# A nanobody against an N-acetylglucosamine transporter subunit

The surface covered by this nanobody was largely helical, with exposed hydrophobic side chains bordered by acidic residues and lysines. It belonged to the PTS system N-acetylglucosamine-specific transporter subunit IICBA from Pasteurellaceae, of which the sequence below may be a single domain.

Target: MFFSKKESETISPYLKEQAKNLLDAVGGKENLTGINACITRLRLDIADFSKVNHQKLVDLGSKGNVRVGENQLQIILGKSADKIAQIMKTL

Starting nanobody: QVQLQESGGGLVQPGGSLRLSCAASGFTFRDYLMSWVRQAPGEGREWVSSISLRGSYTWYADSVKGRFTIARDNVKNTLYLLMDSLKSDDTAVYYCAKFSLDEDDDLTYYWGQGTQVTVSS

This is the structural model for those sequences.
Amino acid sequence: MFFSKKESETISPYLKEQAKNLLDAVGGKENLTGINACITRLRLDIADFSKVNHQKLVDLGSKGNVRVGENQLQIILGKSADKIAQIMKTL
Amino acid sequence: QVQLQESGGGLVQPGGSLRLSCAASGFTFRDYLMSWVRQAPGEGREWVSSISLRGSYTWYADSVKGRFTIARDNVKNTLYLLMDSLKSDDTAVYYCAKFSLDEDDDLTYYWGQGTQVTVSS
Repeated sequence: MFFSKKESETISPYLKEQAKNLLDAVGGKENLTGINACITRLRLDIADFSKVNHQKLVDLGSKGNVRVGENQLQIILGKSADKIAQIMKTL
Repeated sequence: QVQLQESGGGLVQPGGSLRLSCAASGFTFRDYLMSWVRQAPGEGREWVSSISLRGSYTWYADSVKGRFTIARDNVKNTLYLLMDSLKSDDTAVYYCAKFSLDEDDDLTYYWGQGTQVTVSS
């Protein structure tokens, strides 16, 4: 009880700010044509890859930035990737 | 085994300053975002501040922005919180926090035992 529910309420403001930081690192929401996630990866469809700051993503905790196909960037974040994607959609 | 040990708390007067430290061991400190959280008597835990892996990016709760500074030393595996212009509302136990993303619940984190900060006139 002590760790799971209180940690969730504590982590929500942290995750909101982290989602904002990650969004800035990929050029802002206007640079995204799709926002999805799978278990540990944030999957972003990118309009202009020149706006992606890979070093900032790594400093913000990305364990890898993988370009898939022409326009998708996958950011390996861990199990919080789905919550971050959901938050990004609301920003 | 993740170990986080906070120190540097104490009793100070309003307007005073404190520097908190957190010694980290049992994990590769430089590979993780680190945070401070606090818990006032009778309240839930409140996120205070976070710092990126290399320290290039820091962010703060509105209640402490402009007064607190988070820093890290990746050589000494130590997290810091420099607190200035302290107010009675800052009275709390302060915890160093490391988030783990590999558990069944992706919102779990590791916390130290905390260090008490008391601001009273």

All structures were computed, and each binding change reflects a prediction model's assessment of the interface rather than a measurement. Numbering runs sequentially along each chain, without an antibody scheme. Mutations were made in the binder, each variant being compared with the parent, the best design up to that point.

In the starting model, the binder's CDR2 gathered around target D59. Binder W47, S50 and F99 lay against target Y14, while binder L33 and W59 covered target L60.

## CDR2 around target D59 and E17

S52R on the target: a large predicted impairment. In the parent, S52 sat against target D59 and hydrogen-bonded to it, whereas the arginine variant could not be placed reliably. Arginine often pairs well with aspartate, but here it probably lacked room.

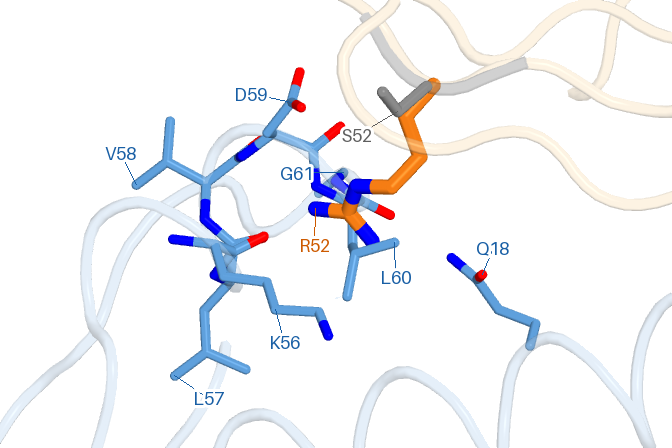
S52R laid onto the parent's pose near target K56, D59 and L60, with the old side chain gray, the new one orange and target residues blue. The close-ups each come from a single predicted structure, whose polar contacts are dashed; the text goes by what most predictions agree on, which may be fewer bonds.

Taken on its own, Y57F appeared to disfavor predicted binding strongly. Binder Y57 had rested on target K56 and D59, and without its hydroxyl the model found no dependable arrangement. No hydrogen bond had been assigned to that hydroxyl, so the contacts did not explain the size of the loss.

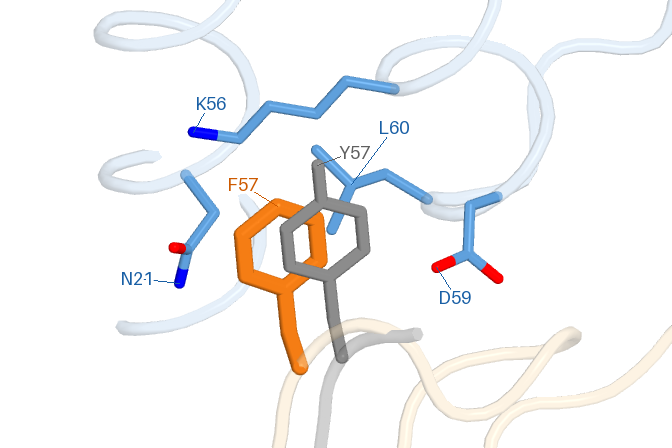
Y57F with target N21, K56, D59 and L60.

The call for S52T was that modelled binding fell sharply. Threonine retained a hydroxyl like the one serine had offered target D59, yet the complex became uncertain. Together with S52R, this suggested a site too tight even for an extra methyl group.

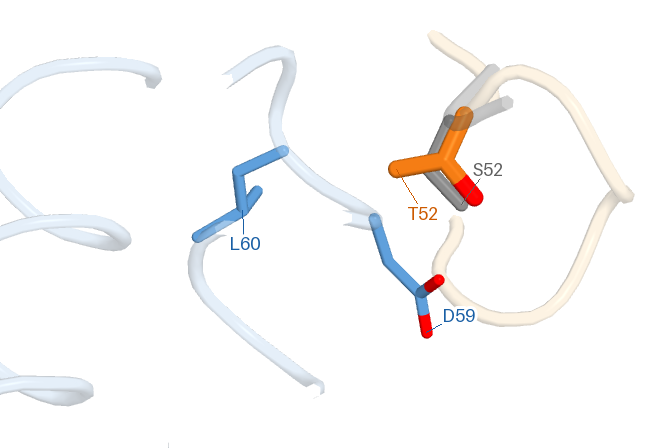
S52T beside target D59 and L60.

R54H was a probable impairment in the prediction. Binder R54 had hydrogen-bonded to target D59 through its backbone, which histidine could in principle also do. The variant gave no trustworthy pose, leaving the cause open.

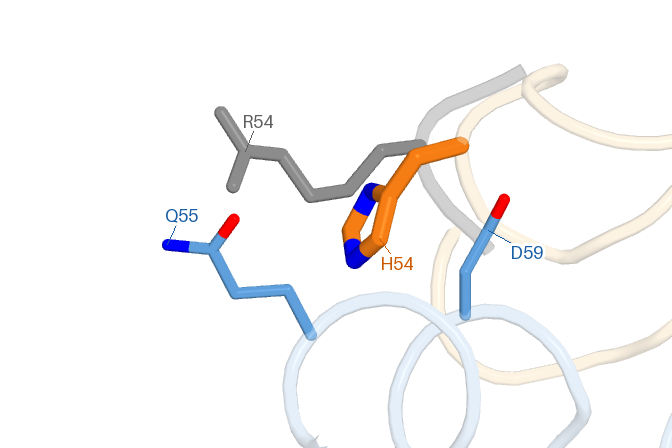
R54H near target Q55 and D59.

By itself, W59Y appeared to weaken computed binding. Tryptophan had covered target E17 and L60; tyrosine kept E17, met Y14 and hydrogen-bonded to N21, but left L60. Binder R54 also gained a hydrogen bond to target Q55. The new polar contacts apparently did not make up for the larger ring's hydrophobic coverage.

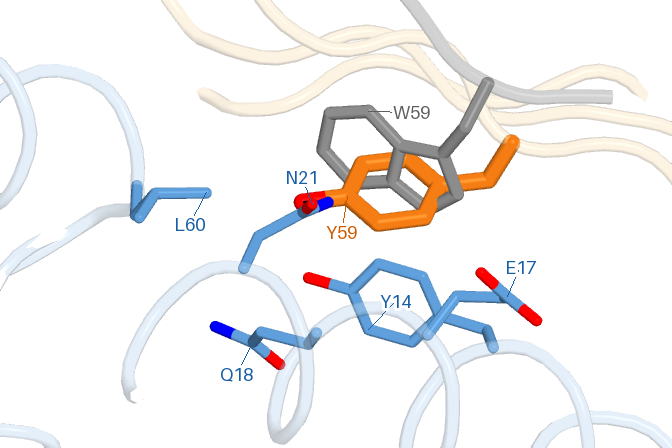
W59Y among target Y14, E17, N21 and L60.

For R54Y, predicted binding was flat. Tyrosine kept the backbone hydrogen bond to target D59 and leaned on V58 and D59. The pose shifted, bringing binder S56, Y57 and W111 to target D59, L60 and F2, respectively, while parting binder L33, W47 and L107 from target L60, E17 and K83. Gains and losses may have cancelled, and the parent stayed.

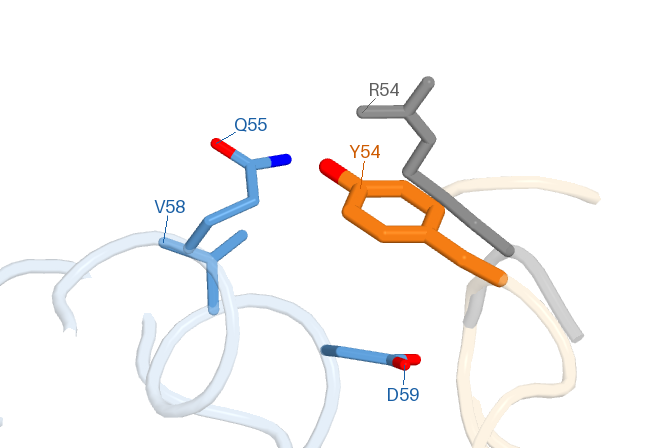
R54Y with target Q55, V58 and D59.

## The Y14 patch and the K79 edge of the target

S50D+Y109F on the target: a severe impairment, as modelled. Binder S50 had touched target Y14 and binder Y109 had touched target I11, but the double mutant had no reliable placement. Burying a carboxylate against an aromatic ring could be costly, although the pairing left neither mutation's effect isolated.

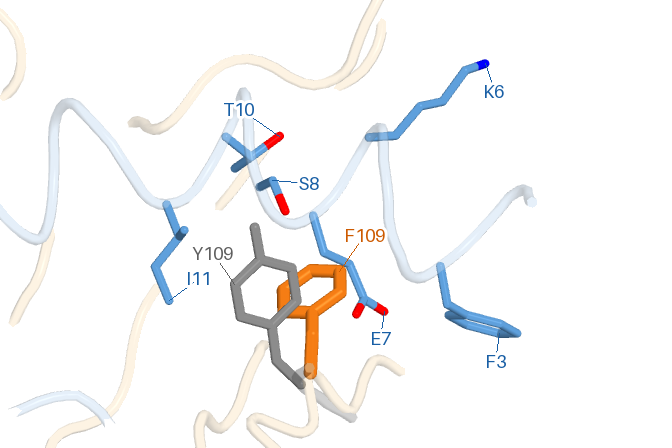
Y109F from S50D+Y109F, laid onto the parent's pose near target F3, E7, T10 and I11.

Taken alone, D102F appeared neutral for predicted binding. The aspartate had only grazed target K79, and phenylalanine found no lasting partner, so its ring probably had little to bury against. Elsewhere, binder W59 gained target Q18 and binder L107 lost target K83. The mutation was not kept.

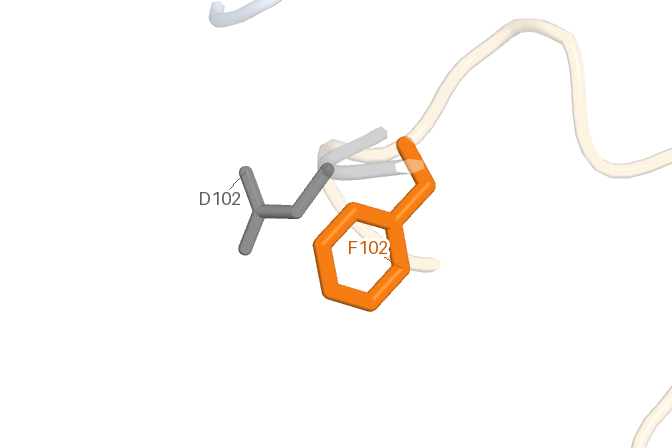
D102F, with no target residue close enough to be drawn.

The call for D104T was essentially unchanged computed binding. Both side chains merely brushed target K79, and binder L107 again lost target K83. The negative charge seemed to contribute little despite the nearby lysine, and the parent was retained.

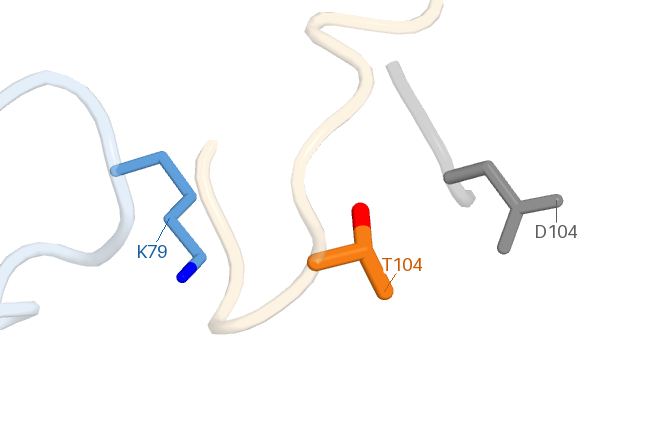
D104T near target K79, with the parent laid onto the variant's pose.

## CDR1 and CDR2 along target K56 to G61

Y57N was predicted to be a major impairment. The tyrosine had lain across target K56 and D59, and with asparagine the binder's position became unclear. A short amide probably could not replace that broad surface; with Y57F, this hinted that both ring and hydroxyl mattered.

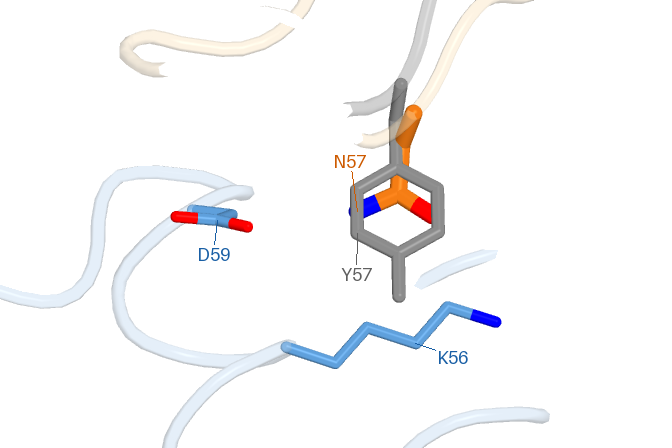
Y57N beside target K56 and D59.

On its own, L33W appeared to reduce modelled binding greatly. This CDR1 leucine had made a hydrophobic contact with target L60, and no convincing complex emerged with tryptophan. The much larger indole may have held the surfaces apart.

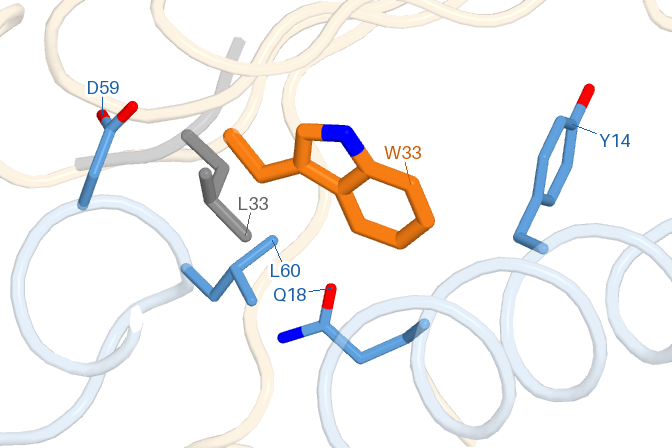
L33W among target Y14, Q18, D59 and L60.

For L53Y, expected binding was far down. Binder L53 had fitted against target G61 while its backbone hydrogen-bonded to target D59, including that residue's main chain. The variant could not be positioned with confidence, perhaps because a rigid ring obstructed this close approach of the backbones.

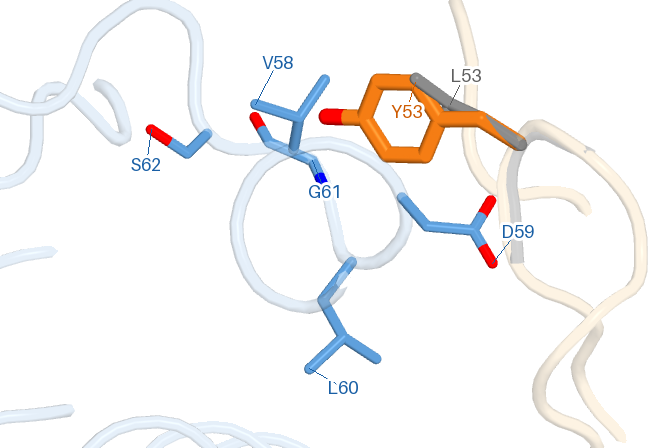
L53Y laid onto the parent's pose near target D59, L60 and G61.

S56N on the target: a large computed impairment. Serine had made only glancing contact with target D59, yet asparagine left the binding mode unresolved. The contacts did not account for this, though an altered CDR2 turn was one possibility.

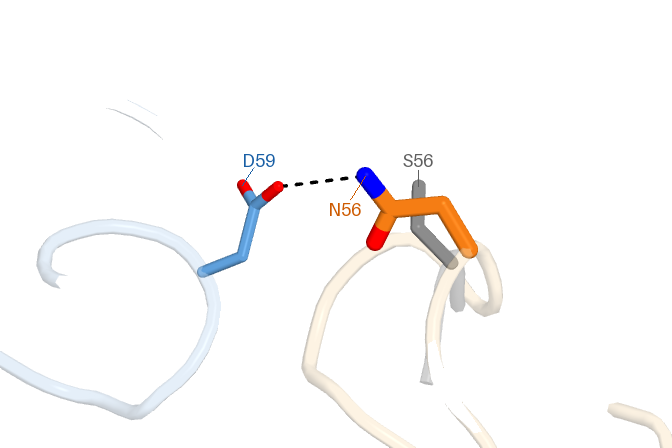
S56N beside target D59.

Taken on its own, R54S appeared to favor predicted binding. Serine preserved arginine's backbone hydrogen bond to target D59 and added a side-chain hydrogen bond to the same residue, while binder W59 picked up target Q18. A short hydroxyl plausibly reached the carboxylate more readily than the larger side chains had. This variant became the parent.

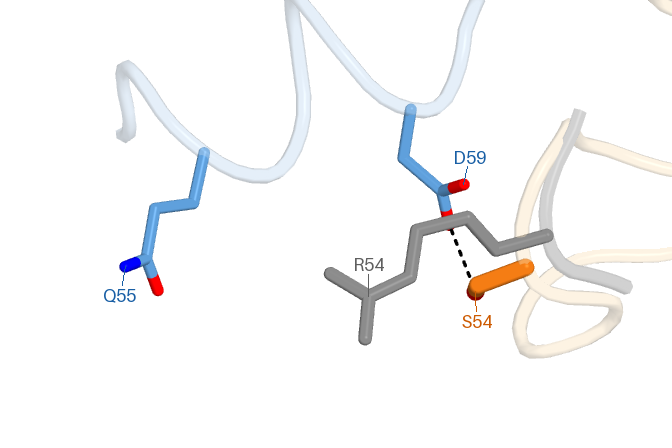
R54S near target Q55 and D59.

The call for S56R was that modelled binding held level. Like serine, arginine scarcely reached target D59, and it formed no salt bridge. Its tolerance argued against bulk alone as the trouble with S56N, although the parents differed. S56 was retained.

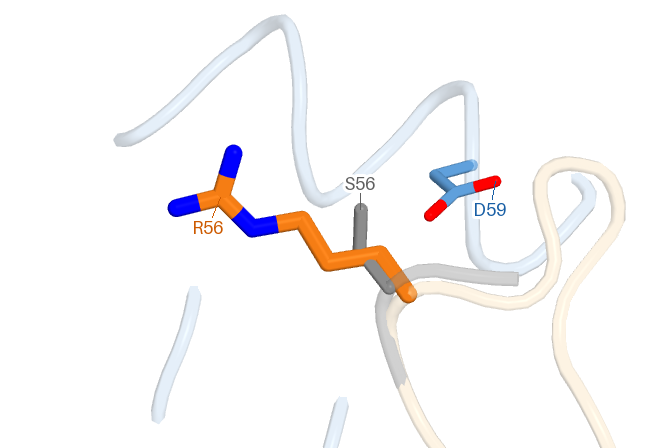
S56R beside target D59.

S54Q was a probable impairment according to the model. Glutamine lay against target D59 and kept the backbone hydrogen bond, but lost the one from serine's side chain. The pose moved, adding a backbone hydrogen bond between binder L101 and target K79, a salt bridge from binder D102 to target K63, and contact between binder W111 and target K5. These did not compensate, which supported a specific role for the serine hydroxyl.

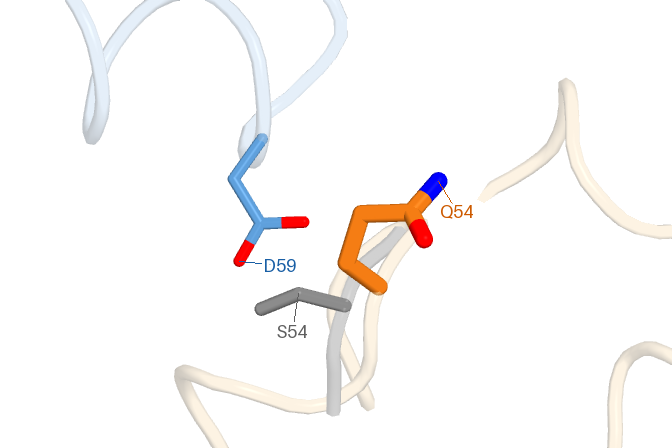
S54Q beside target D59.

## CDR3 over the target's N-terminal region, and the K56 rim

Taken together, T108V+Y109F appeared to strengthen predicted binding. Threonine had skimmed target M1, and valine had no consistent partner; tyrosine had contacted target F3 and I11, and phenylalanine kept I11. A less polar ring may have suited this hydrophobic patch, but the contacts showed no clear gain and neither mutation could be credited alone. Both entered the parent, and the result cast suspicion on S50D in the earlier pair.

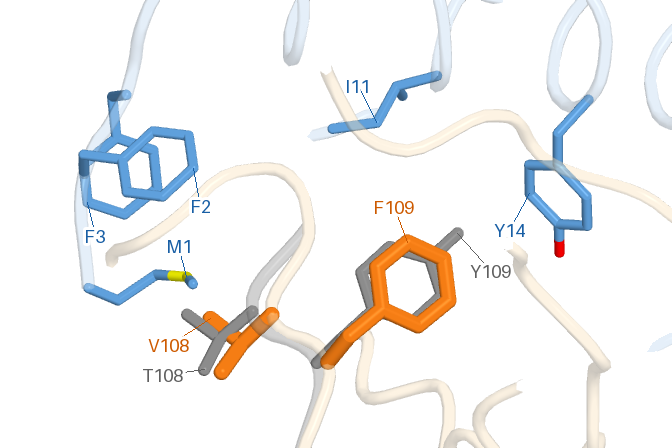
T108V+Y109F with target M1, F3, I11 and Y14.

For Y57D+F99S, computed binding dropped steeply. Binder D57 traded tyrosine's packing for a salt bridge with target K56, but also put negative charge beside target D59. Binder S99 hardly reached target Y14, on which phenylalanine had rested. Binder W59 also lost target Y14, although binder F109 gained it and binder S56 hydrogen-bonded to target D59. Charge repulsion, lost packing or both could have been responsible.

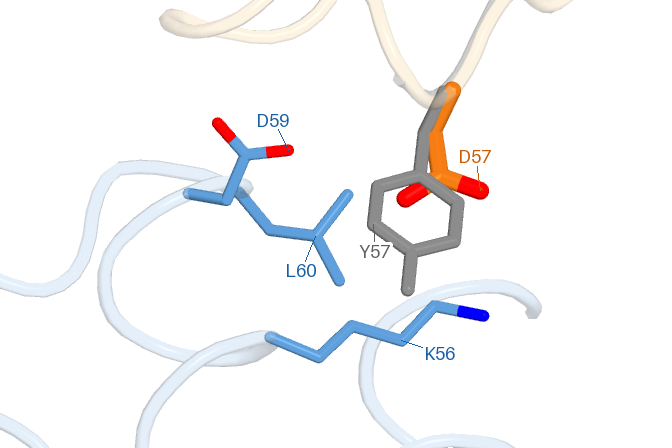
Y57D from Y57D+F99S, with target K56, D59 and L60.

F99L on the target: a predicted improvement. Leucine maintained phenylalanine's contact with target Y14. Binder K65 gained a salt bridge with target E17, and binder L101 and D105 settled against target G78 and T40, respectively, while binder L107 lost target I11. A smaller side chain that was still hydrophobic may have let the surrounding surfaces fit more closely. The mutation was carried forward.

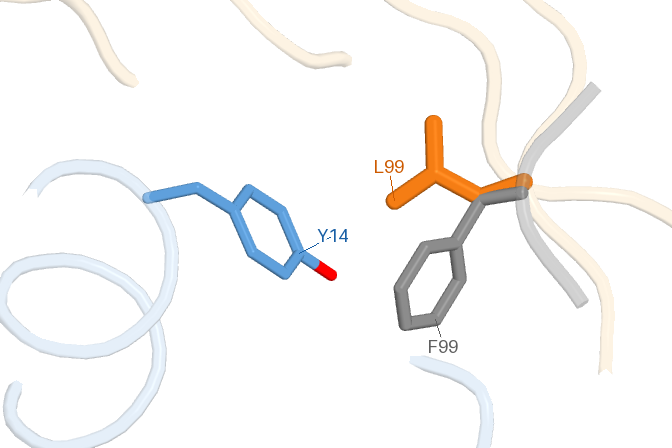
F99L beside target Y14.

## The whole interface

The best design was R54S+F99L+T108V+Y109F. Its predicted binding was far better than that of the starting nanobody, and its interface was modelled with confidence.

Final nanobody: QVQLQESGGGLVQPGGSLRLSCAASGFTFRDYLMSWVRQAPGEGREWVSSISLSGSYTWYADSVKGRFTIARDNVKNTLYLLMDSLKSDDTAVYYCAKLSLDEDDDLVFYWGQGTQVTVSS

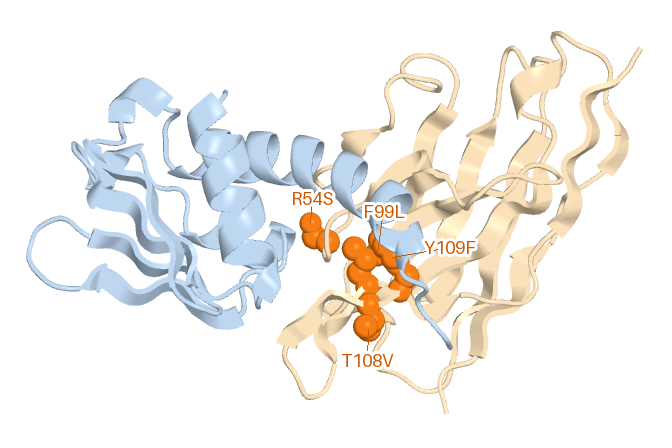
The final complex, with the target pale blue, the binder pale orange and the side chains changed by R54S+F99L+T108V+Y109F as orange spheres.

The predictions favored a compact CDR2 wrapped around target D59. Binder S52 and S54 supplied small hydroxyl side chains, the backbones of L53 and S54 added hydrogen bonds, and Y57 covered target K56 and D59. Next to these, binder L33 and W59 were preferred over the alternatives tried against target L60.

Around target Y14 and I11, the predictions favored hydrophobic coverage, from binder W47, L99, L107 and F109, with a small, neutral S50 alongside. Support for F109 came only in combination with V108. Binder K65 complemented target E17, while the side chains at binder positions 102 and 104 seemed to matter little.

The predictions argued against enlarging binder positions 33, 52 and 53, replacing Y57 or W59, and placing asparagine at 56. More tentatively, since the evidence came from paired mutations, they disfavored acidic residues facing target Y14 or D59 and a small polar residue at binder position 99.